Engineer: The target is an immunoglobulin-like domain-containing protein from Bacteroidaceae, possibly a single domain of it: MRAITFYLFSLSILLMGCTEKTAKDTKNIADADTTVICSSESVLAGFYNLGTTTQMKVIQGHYTPDSKLIFAVVLNPQHFRLSYGYDWTLEKWEKNKWIRPKMKVTEFVYSDELIGPISDFLCLQFPIEHYEIALGRYRILTSVDNDREEIKLSAEFEIK

The starting minibinder has 63 residues: MIEVYEFEEVVVISHIKGKRITYFIISRELYEKLLENGVDFEELKNNITEEELEEILKEVAKQ

A model of the two together, with the target as the first chain:
Amino acid sequence: MRAITFYLFSLSILLMGCTEKTAKDTKNIADADTTVICSSESVLAGFYNLGTTTQMKVIQGHYTPDSKLIFAVVLNPQHFRLSYGYDWTLEKWEKNKWIRPKMKVTEFVYSDELIGPISDFLCLQFPIEHYEIALGRYRILTSVDNDREEIKLSAEFEIK
Amino acid sequence: MIEVYEFEEVVVISHIKGKRITYFIISRELYEKLLENGVDFEELKNNITEEELEEILKEVAKQ
């Protein structure tokens, strides 16, 4: 099913993006053998304090309306083996509440669950290009799983 | 295969081989040192392993 990823980029004018998924009725099957890691030799330790709990932070706090992709890092001080499936949502702060921006396409495509290595960091990417983006305050919501429970993660950024 | 994403404070270098994706998140300062040392990411794009890339990053970071 590797053609689905290519298909999503080529045909996603009407369909879902490769890294976005909605509820189970739009879920596609992806290859569970894919491995995504942050290098242990990156500068991440110099930029982030790990703390004591699983958290997510974006690597840059501000972006422009032309930005296509948000990179984020999950801080993993307890060294869980984390799994995730690119199930995520974007929300914008408007009128004292978080709302979901309009998508440029009518549906997402989810990947299957992916398993990260046991490390201090897990790298994630969020293709926001599939949303209609205006200036403002945003957050990403996602979850990861540590074999026992779902861990809900969020991180804020600004488009200016 | 290598892709490079430049941000204000950091640079993300992705290395993709088959089903393995490795992200190297480095400072912009280190990235500039790599360029000054003659590292050409377009030349390396399909011609470097993850381990070779990691070794280059470590070597230049010591400078």
């Amino acid at each position: 099913m590797r053609a689905i990823t290519f298909y999503l980029f080529s045909l996603s004018i009407l369909l879902m993006g490769c890294t976005e998924k909605t509820a189970k009725d739009t879920k596609n099957i992806a290859d569970a053998d894919t491995t995504v890691i942050c290098s242990s030799e990156s500068v991440l330790a110099g930029f982030y304090n790990l703390g004591t709990t699983t958290q997510m932070k974006v690597i840059q706090g501000h972006y422009t309306p032309d930005s296509k992709l948000i990179f984020a890092v999950v801080l993993n001080p307890q060294h869980f083996r984390l799994s995730y499936g690119y199930d995520w949502t974007l929300e914008k702060w408007e009128k004292n509440k978080w709302i979901r921006p309009k998508m440029k396409v009518t549906e997402f495509v989810y990947s299957d669950e992916l398993i990260g290595p046991i490390s201090d960091f897990l790298c994630l990417q969020f293709p926001i290009e599939h949303y209609e983006i205006a200036l403002g305050r945003y957050r990403i919501l996602t979850s990861v799983d540590n074999d026992r429970e779902e861990i809900k993660l969020s991180a804020e950024f600004e488009i200016k | 295969m290598i892709e490079v994403y430049e941000f204000e404070e950091v640079v993300v270098i992705s290395h993709i081989k088959g089903k393995r994706i490795t992200y190297f998140i480095i400072s912009r300062e280190l990235y500039e040192k790599l360029l000054e040392n003659g590292v050409d990411f377009e030349e390396l794009k399909n011609n470097i392993t993850e381990e070779e890339l990691e070794e280059i990053l470590k070597e230049v970071a010591k400078q």

Where does it sit?

Analyst: Its third strand pairs with the target's backbone at Thr35, Ile37 and Ser39. Binder Tyr5, Phe7, Val10 and Val12 cover a hydrophobic patch that includes target Phe47, Ile59 and Phe71. All structures and binding effects here are computed estimates that only experiments could confirm.

Engineer: What do the binder swaps Val10Met and Tyr23Glu do?

Analyst: Predicted affinity increases, making this the working design. Met10 keeps valine's contacts with target Phe47 and Ile59, perhaps filling the space better. Glu23 loses target Cys123 but retains the strand pairing and a hydrogen bond to Gln125. The pose shifts, and neither swap can take sole credit.

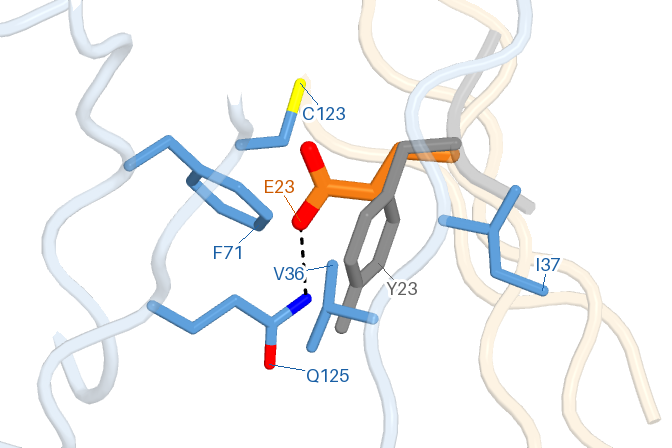
Tyr23Glu, with the old side chain gray, the new one orange, and target residues including Val36, Phe71 and Gln125 blue. These views use one predicted model apiece and draw its polar contacts as dashes; the description keeps to bonds found in a majority of the models.

Engineer: And Met10Glu with Ile21Gln?

Analyst: Predicted affinity decreases sharply, and no reliable pose emerges. Met10 lies against target Phe47 and Ile59, and Ile21 against Thr34 and Val36, so polar replacements probably suit these largely nonpolar surfaces poorly.

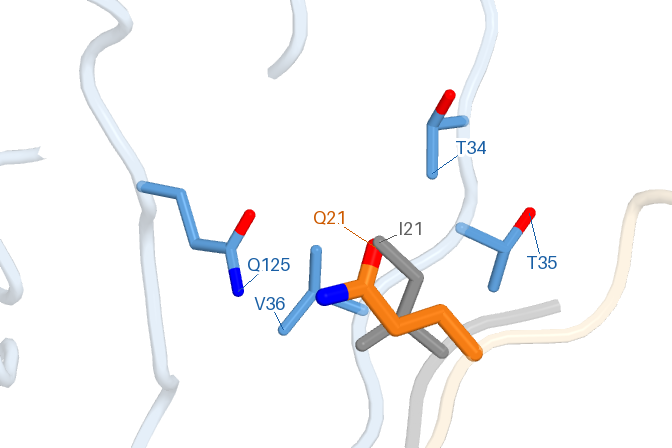
Ile21Gln overlaid on the earlier pose, near target Thr34 and Val36.

Engineer: What about Glu8Ala and Ile26Arg?

Analyst: There is a large decrease in predicted affinity, with no dependable placement. Alanine cannot reproduce Glu8's hydrogen bond to target His62, while arginine adds bulk and charge where Ile26 grazes target Val43. Either could matter.

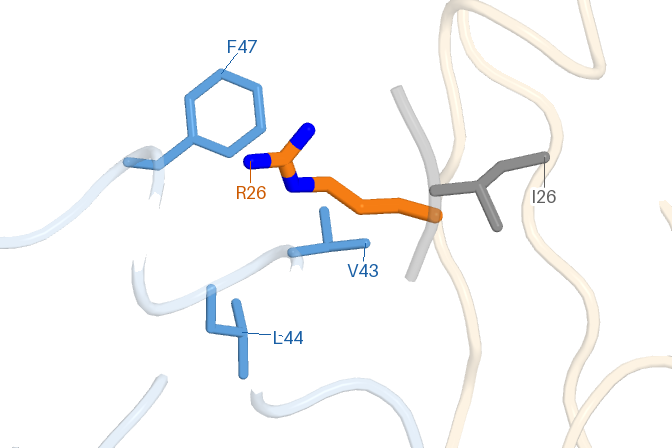
Ile26Arg overlaid on the earlier pose, near target Val43, Leu44 and Phe47.

Engineer: Glu8Gln and Glu9Lys?

Analyst: Predicted affinity decreases. Gln8 loses the hydrogen bonds to target Gln60 and His62, while Lys9 keeps the contact with Phe47. A less firmly anchored binder loop may explain it.

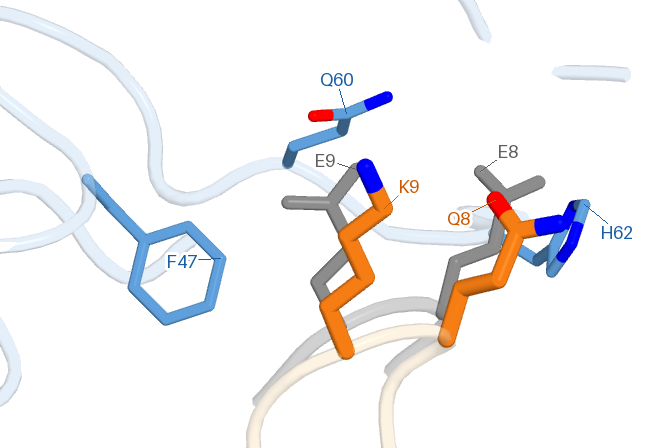
Glu8Gln and Glu9Lys with target Phe47, Gln60 and His62.

Engineer: How does Glu8Lys with Ile21Phe fare?

Analyst: Predicted affinity decreases steeply, leaving the pose uncertain. Lysine reverses the charge beside target His62, and a phenyl ring may be too bulky where isoleucine meets target Thr34 and Val36.

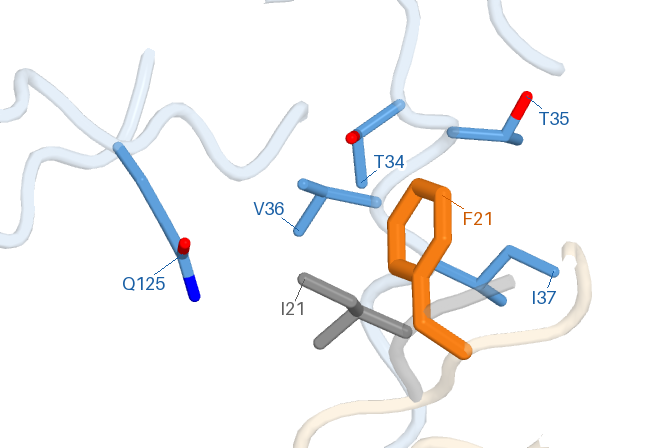
Ile21Phe overlaid on the earlier pose, near target Thr34, Val36 and Ile37.

Engineer: Suppose the swaps are Met10Leu and Ile25Val.

Analyst: They greatly decrease predicted affinity. Leu10 keeps target Phe47 but loses Ile59, and Val25 keeps target Leu44 but stops packing against Ser40. The binder shifts, breaking Glu8's backbone hydrogen bond to target Gln60. Side-chain shape seems to matter alongside hydrophobicity.

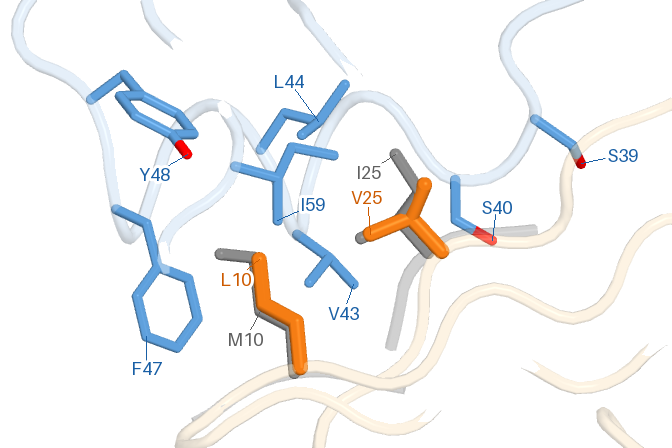
Met10Leu and Ile25Val with target Ser40, Leu44, Phe47 and Ile59.

Engineer: What happens with Phe7Lys and Met10Ile?

Analyst: Predicted affinity decreases heavily, and the design has no trustworthy pose. Phe7 nestles among target Ile59, Gln60, Tyr63 and Phe71, where a charge is probably costly. Branched Ile10 may also fit target Phe47 and Ile59 less well than methionine.

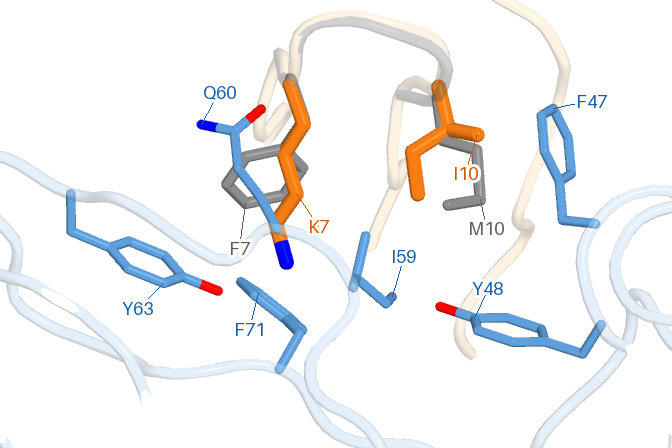
Phe7Lys and Met10Ile overlaid on the earlier pose, near target Phe47, Ile59, Tyr63 and Phe71.

Engineer: Glu23Ile with Phe24Gln?

Analyst: Predicted affinity is about unchanged, so the working design stands. Ile23 trades the hydrogen bond to target Gln125 for packing against it and Cys123. Gln24 only brushes target Ser39, where phenylalanine packs, and binder Lys19 loses its salt bridge to target Asp33. Gains and losses may cancel.

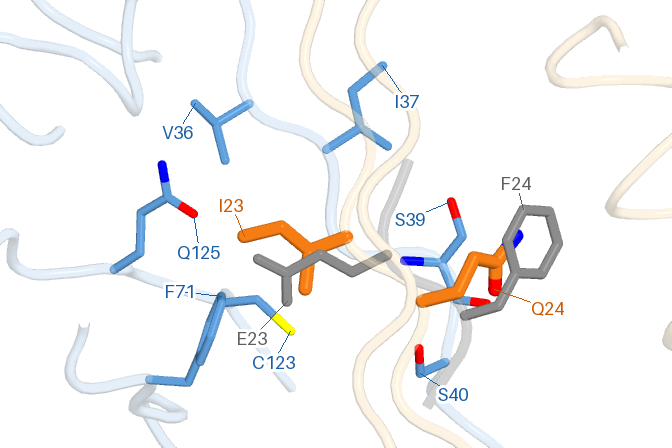
Glu23Ile and Phe24Gln with target Ser39, Phe71, Cys123 and Gln125.

Engineer: And Glu8Asp with Ser27Glu?

Analyst: This pair increases predicted affinity and joins the working design. The shorter Asp8 side chain hydrogen-bonds to target Gln60 instead of His62, and its backbone bond to Gln60 persists. Glu27 rests against target Phe47, whereas serine merely skims Val43. Either change could contribute.

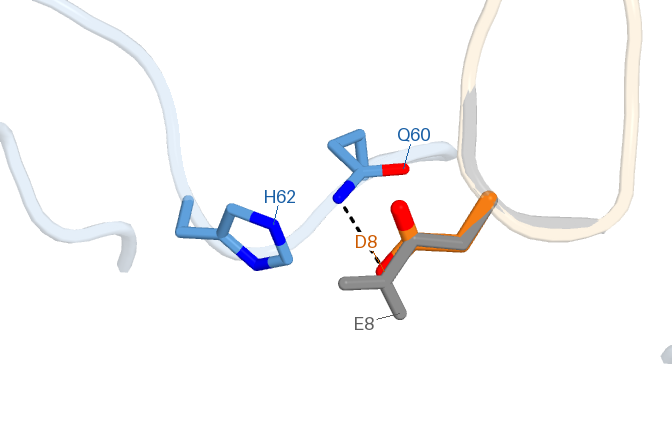
Glu8Asp near target Gln60 and His62, with the old binder overlaid on the new pose.

Engineer: What do Tyr5Phe and Glu9Asp give?

Analyst: A large decrease in predicted affinity, without a reliable pose. Tyr5 contacts target Phe71, and Glu9 contacts target Phe47. Those contacts don't explain why removing a hydroxyl and a methylene costs so much.

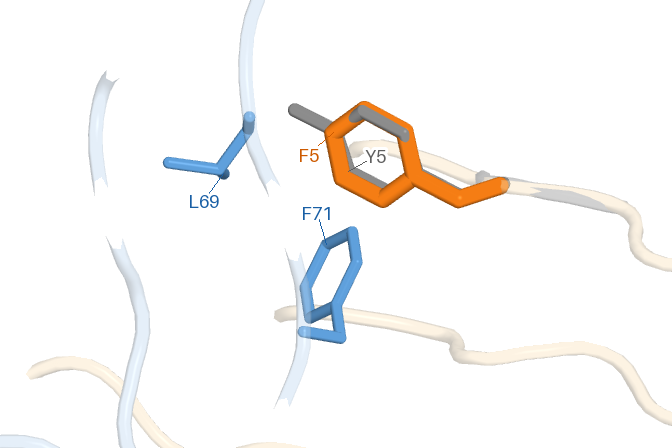
Tyr5Phe overlaid on the earlier pose, near target Leu69 and Phe71.

Engineer: How about Met10Ile and Ile25Pro?

Analyst: Predicted affinity decreases. Ile10 retains target Phe47 and Ile59 but misses Tyr48, which methionine reaches in the working design. Pro25 keeps its packing but loses the backbone hydrogen bond to target Ser40, plausibly because proline has no amide hydrogen.

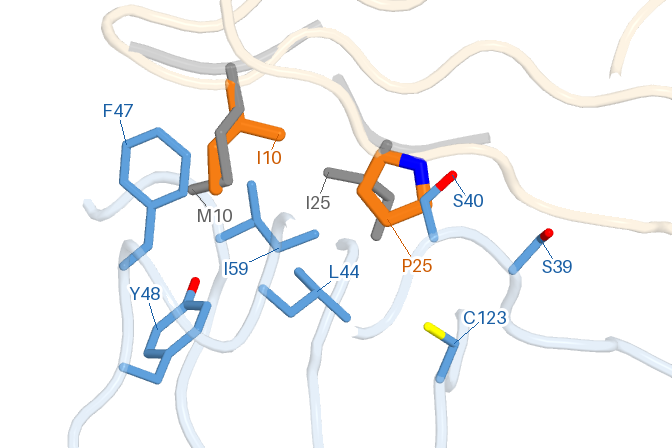
Met10Ile and Ile25Pro with target Ser40, Phe47, Tyr48 and Ile59.

Engineer: Glu9Asp with Asn37Met?

Analyst: Predicted affinity holds roughly steady, and neither swap is kept. Asp9 still meets target Phe47, while binder position 37 makes no lasting target contact either way. That points toward Tyr5Phe as the cause of the earlier loss, though it never appears alone.

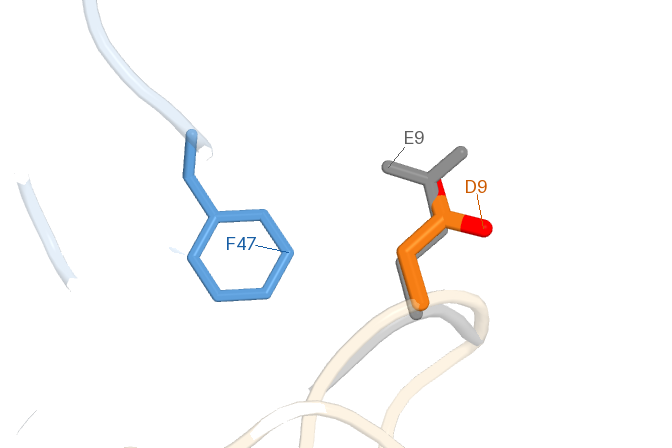
Glu9Asp beside target Phe47.

Engineer: And Glu9Val with Gly38Asn?

Analyst: Here predicted affinity decreases sharply. Val9 still touches target Phe47, and binder position 38 stays off the interface. However, the pose shifts, and binder Phe7 and Asp8 lose target Gln60, suggesting an indirect effect on the loop.

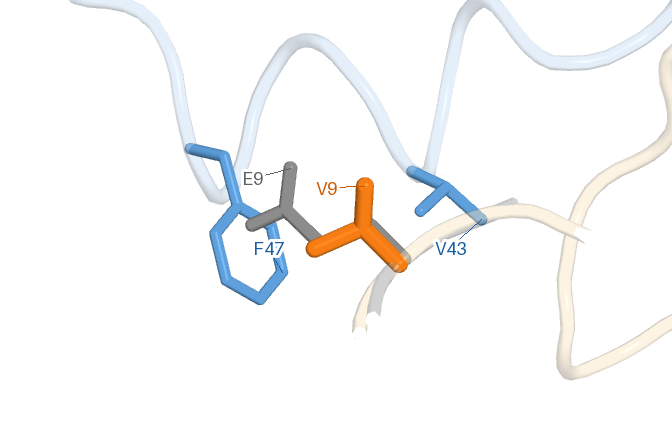
Glu9Val near target Val43 and Phe47, with the old binder overlaid on the new pose.

Engineer: What follows from Tyr5Ile and Ile21Tyr?

Analyst: Predicted affinity decreases greatly, and the binder cannot be placed with confidence. Ile5 removes an aromatic partner of target Phe71, while Tyr21 may crowd the spot isoleucine occupies against target Thr34 and Val36.

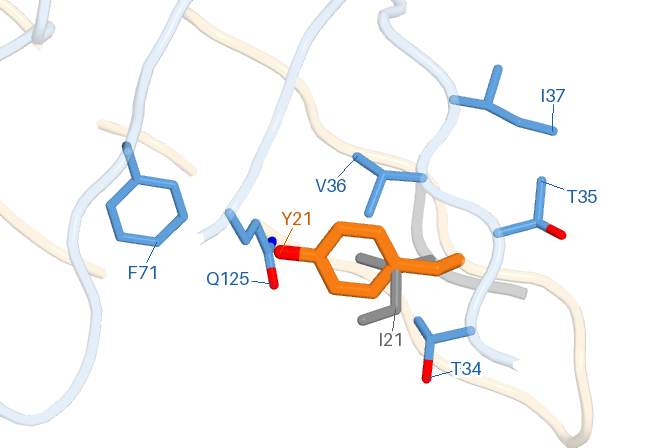
Ile21Tyr overlaid on the earlier pose, near target Thr34, Val36 and Phe71.

Engineer: Glu23Leu and Glu59Asp?

Analyst: Predicted affinity increases, and the working design takes both. Leu23 gives up target Gln125 but adds Cys123 to its packing against Val36 and Phe71, a plausible home for a nonpolar side chain. Backbone hydrogen bonds from binder positions 23 and 25 move from target Ser40 to Ser42. Binder position 59 has no stable target contact before or after, though its contribution cannot be separated.

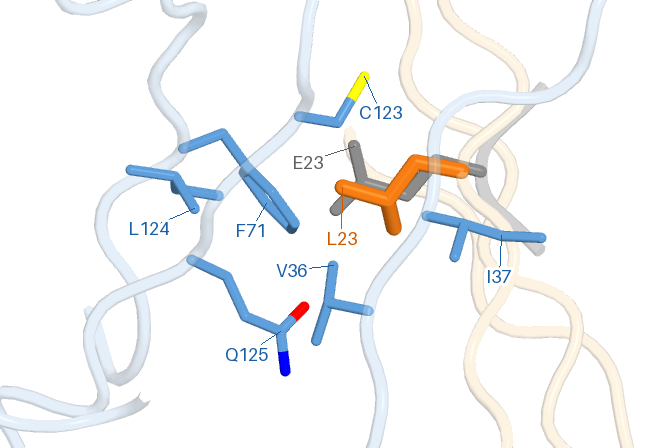
Glu23Leu with target Val36, Phe71, Cys123 and Gln125.

Engineer: What about Phe7Tyr and Phe24Ala?

Analyst: The decrease in predicted affinity is large. The pose shifts, and Tyr7 leaves target Ile59, Gln60, Tyr63 and Phe71, only grazing Cys123. Ala24 loses target Ser39 and Glu41, and binder Asp8 lets go of Gln60. The added hydroxyl may fit poorly, or the missing ring may remove support.

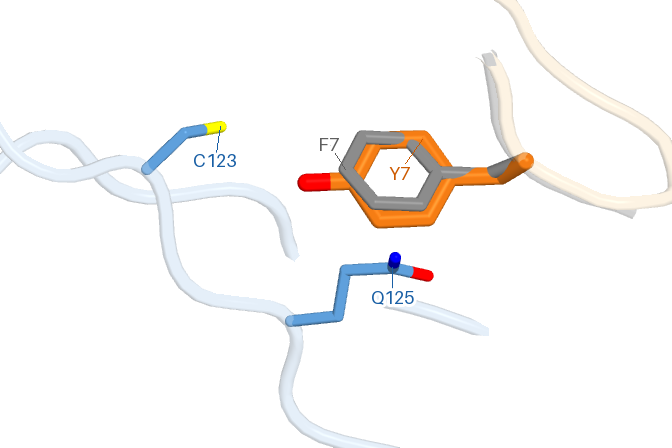
Phe7Tyr near target Cys123 and Gln125, with the old binder overlaid on the new pose.

Engineer: Which design is best overall?

Analyst: The one carrying Glu8Asp, Val10Met, Tyr23Leu, Ser27Glu and Glu59Asp relative to the start. Its predicted affinity is far higher, and its interface is confidently modelled: MIEVYEFDEMVVISHIKGKRITLFIIERELYEKLLENGVDFEELKNNITEEELEEILKDVAKQ

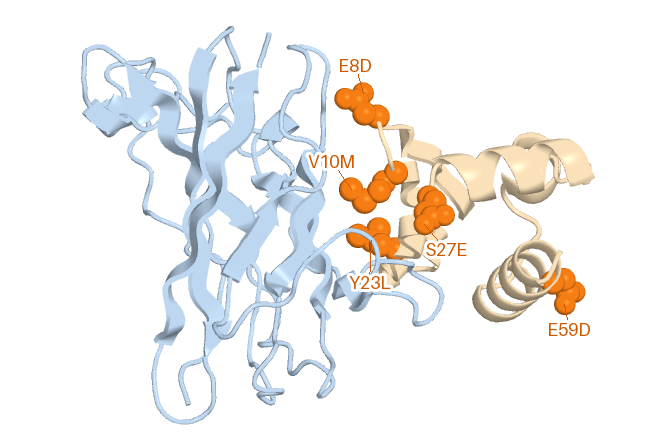
The final complex, with the target pale blue, the binder pale orange, and side chains that differ from the start as orange spheres.

Engineer: So what does this target want from a binder?

Analyst: The predictions favor a strand paired with target Thr35, Ile37 and Ser39, carrying aliphatic side chains: Ile21 against target Val36, Leu23 against Phe71 and Cys123, and Ile25 against Leu44. Beside it, they favor the binder's aromatic Tyr5 and Phe7 around target Phe71, and flexible Met10 spanning target Phe47 and Ile59. At the edges, the best design has Asp8 hydrogen-bonded to target Gln60, Glu27 against target Phe47, and Lys19 and Lys58 forming salt bridges to target Asp33 and Glu41, respectively.

Because the swaps come in pairs, lessons about single positions are inferences. Still, the predictions favor avoiding lysine or tyrosine at binder position 7, charged or branched residues at 10, polar or aromatic ones at 21, replacements for Tyr5 or Ile25, and anything that pulls the binder's loop away from target Gln60.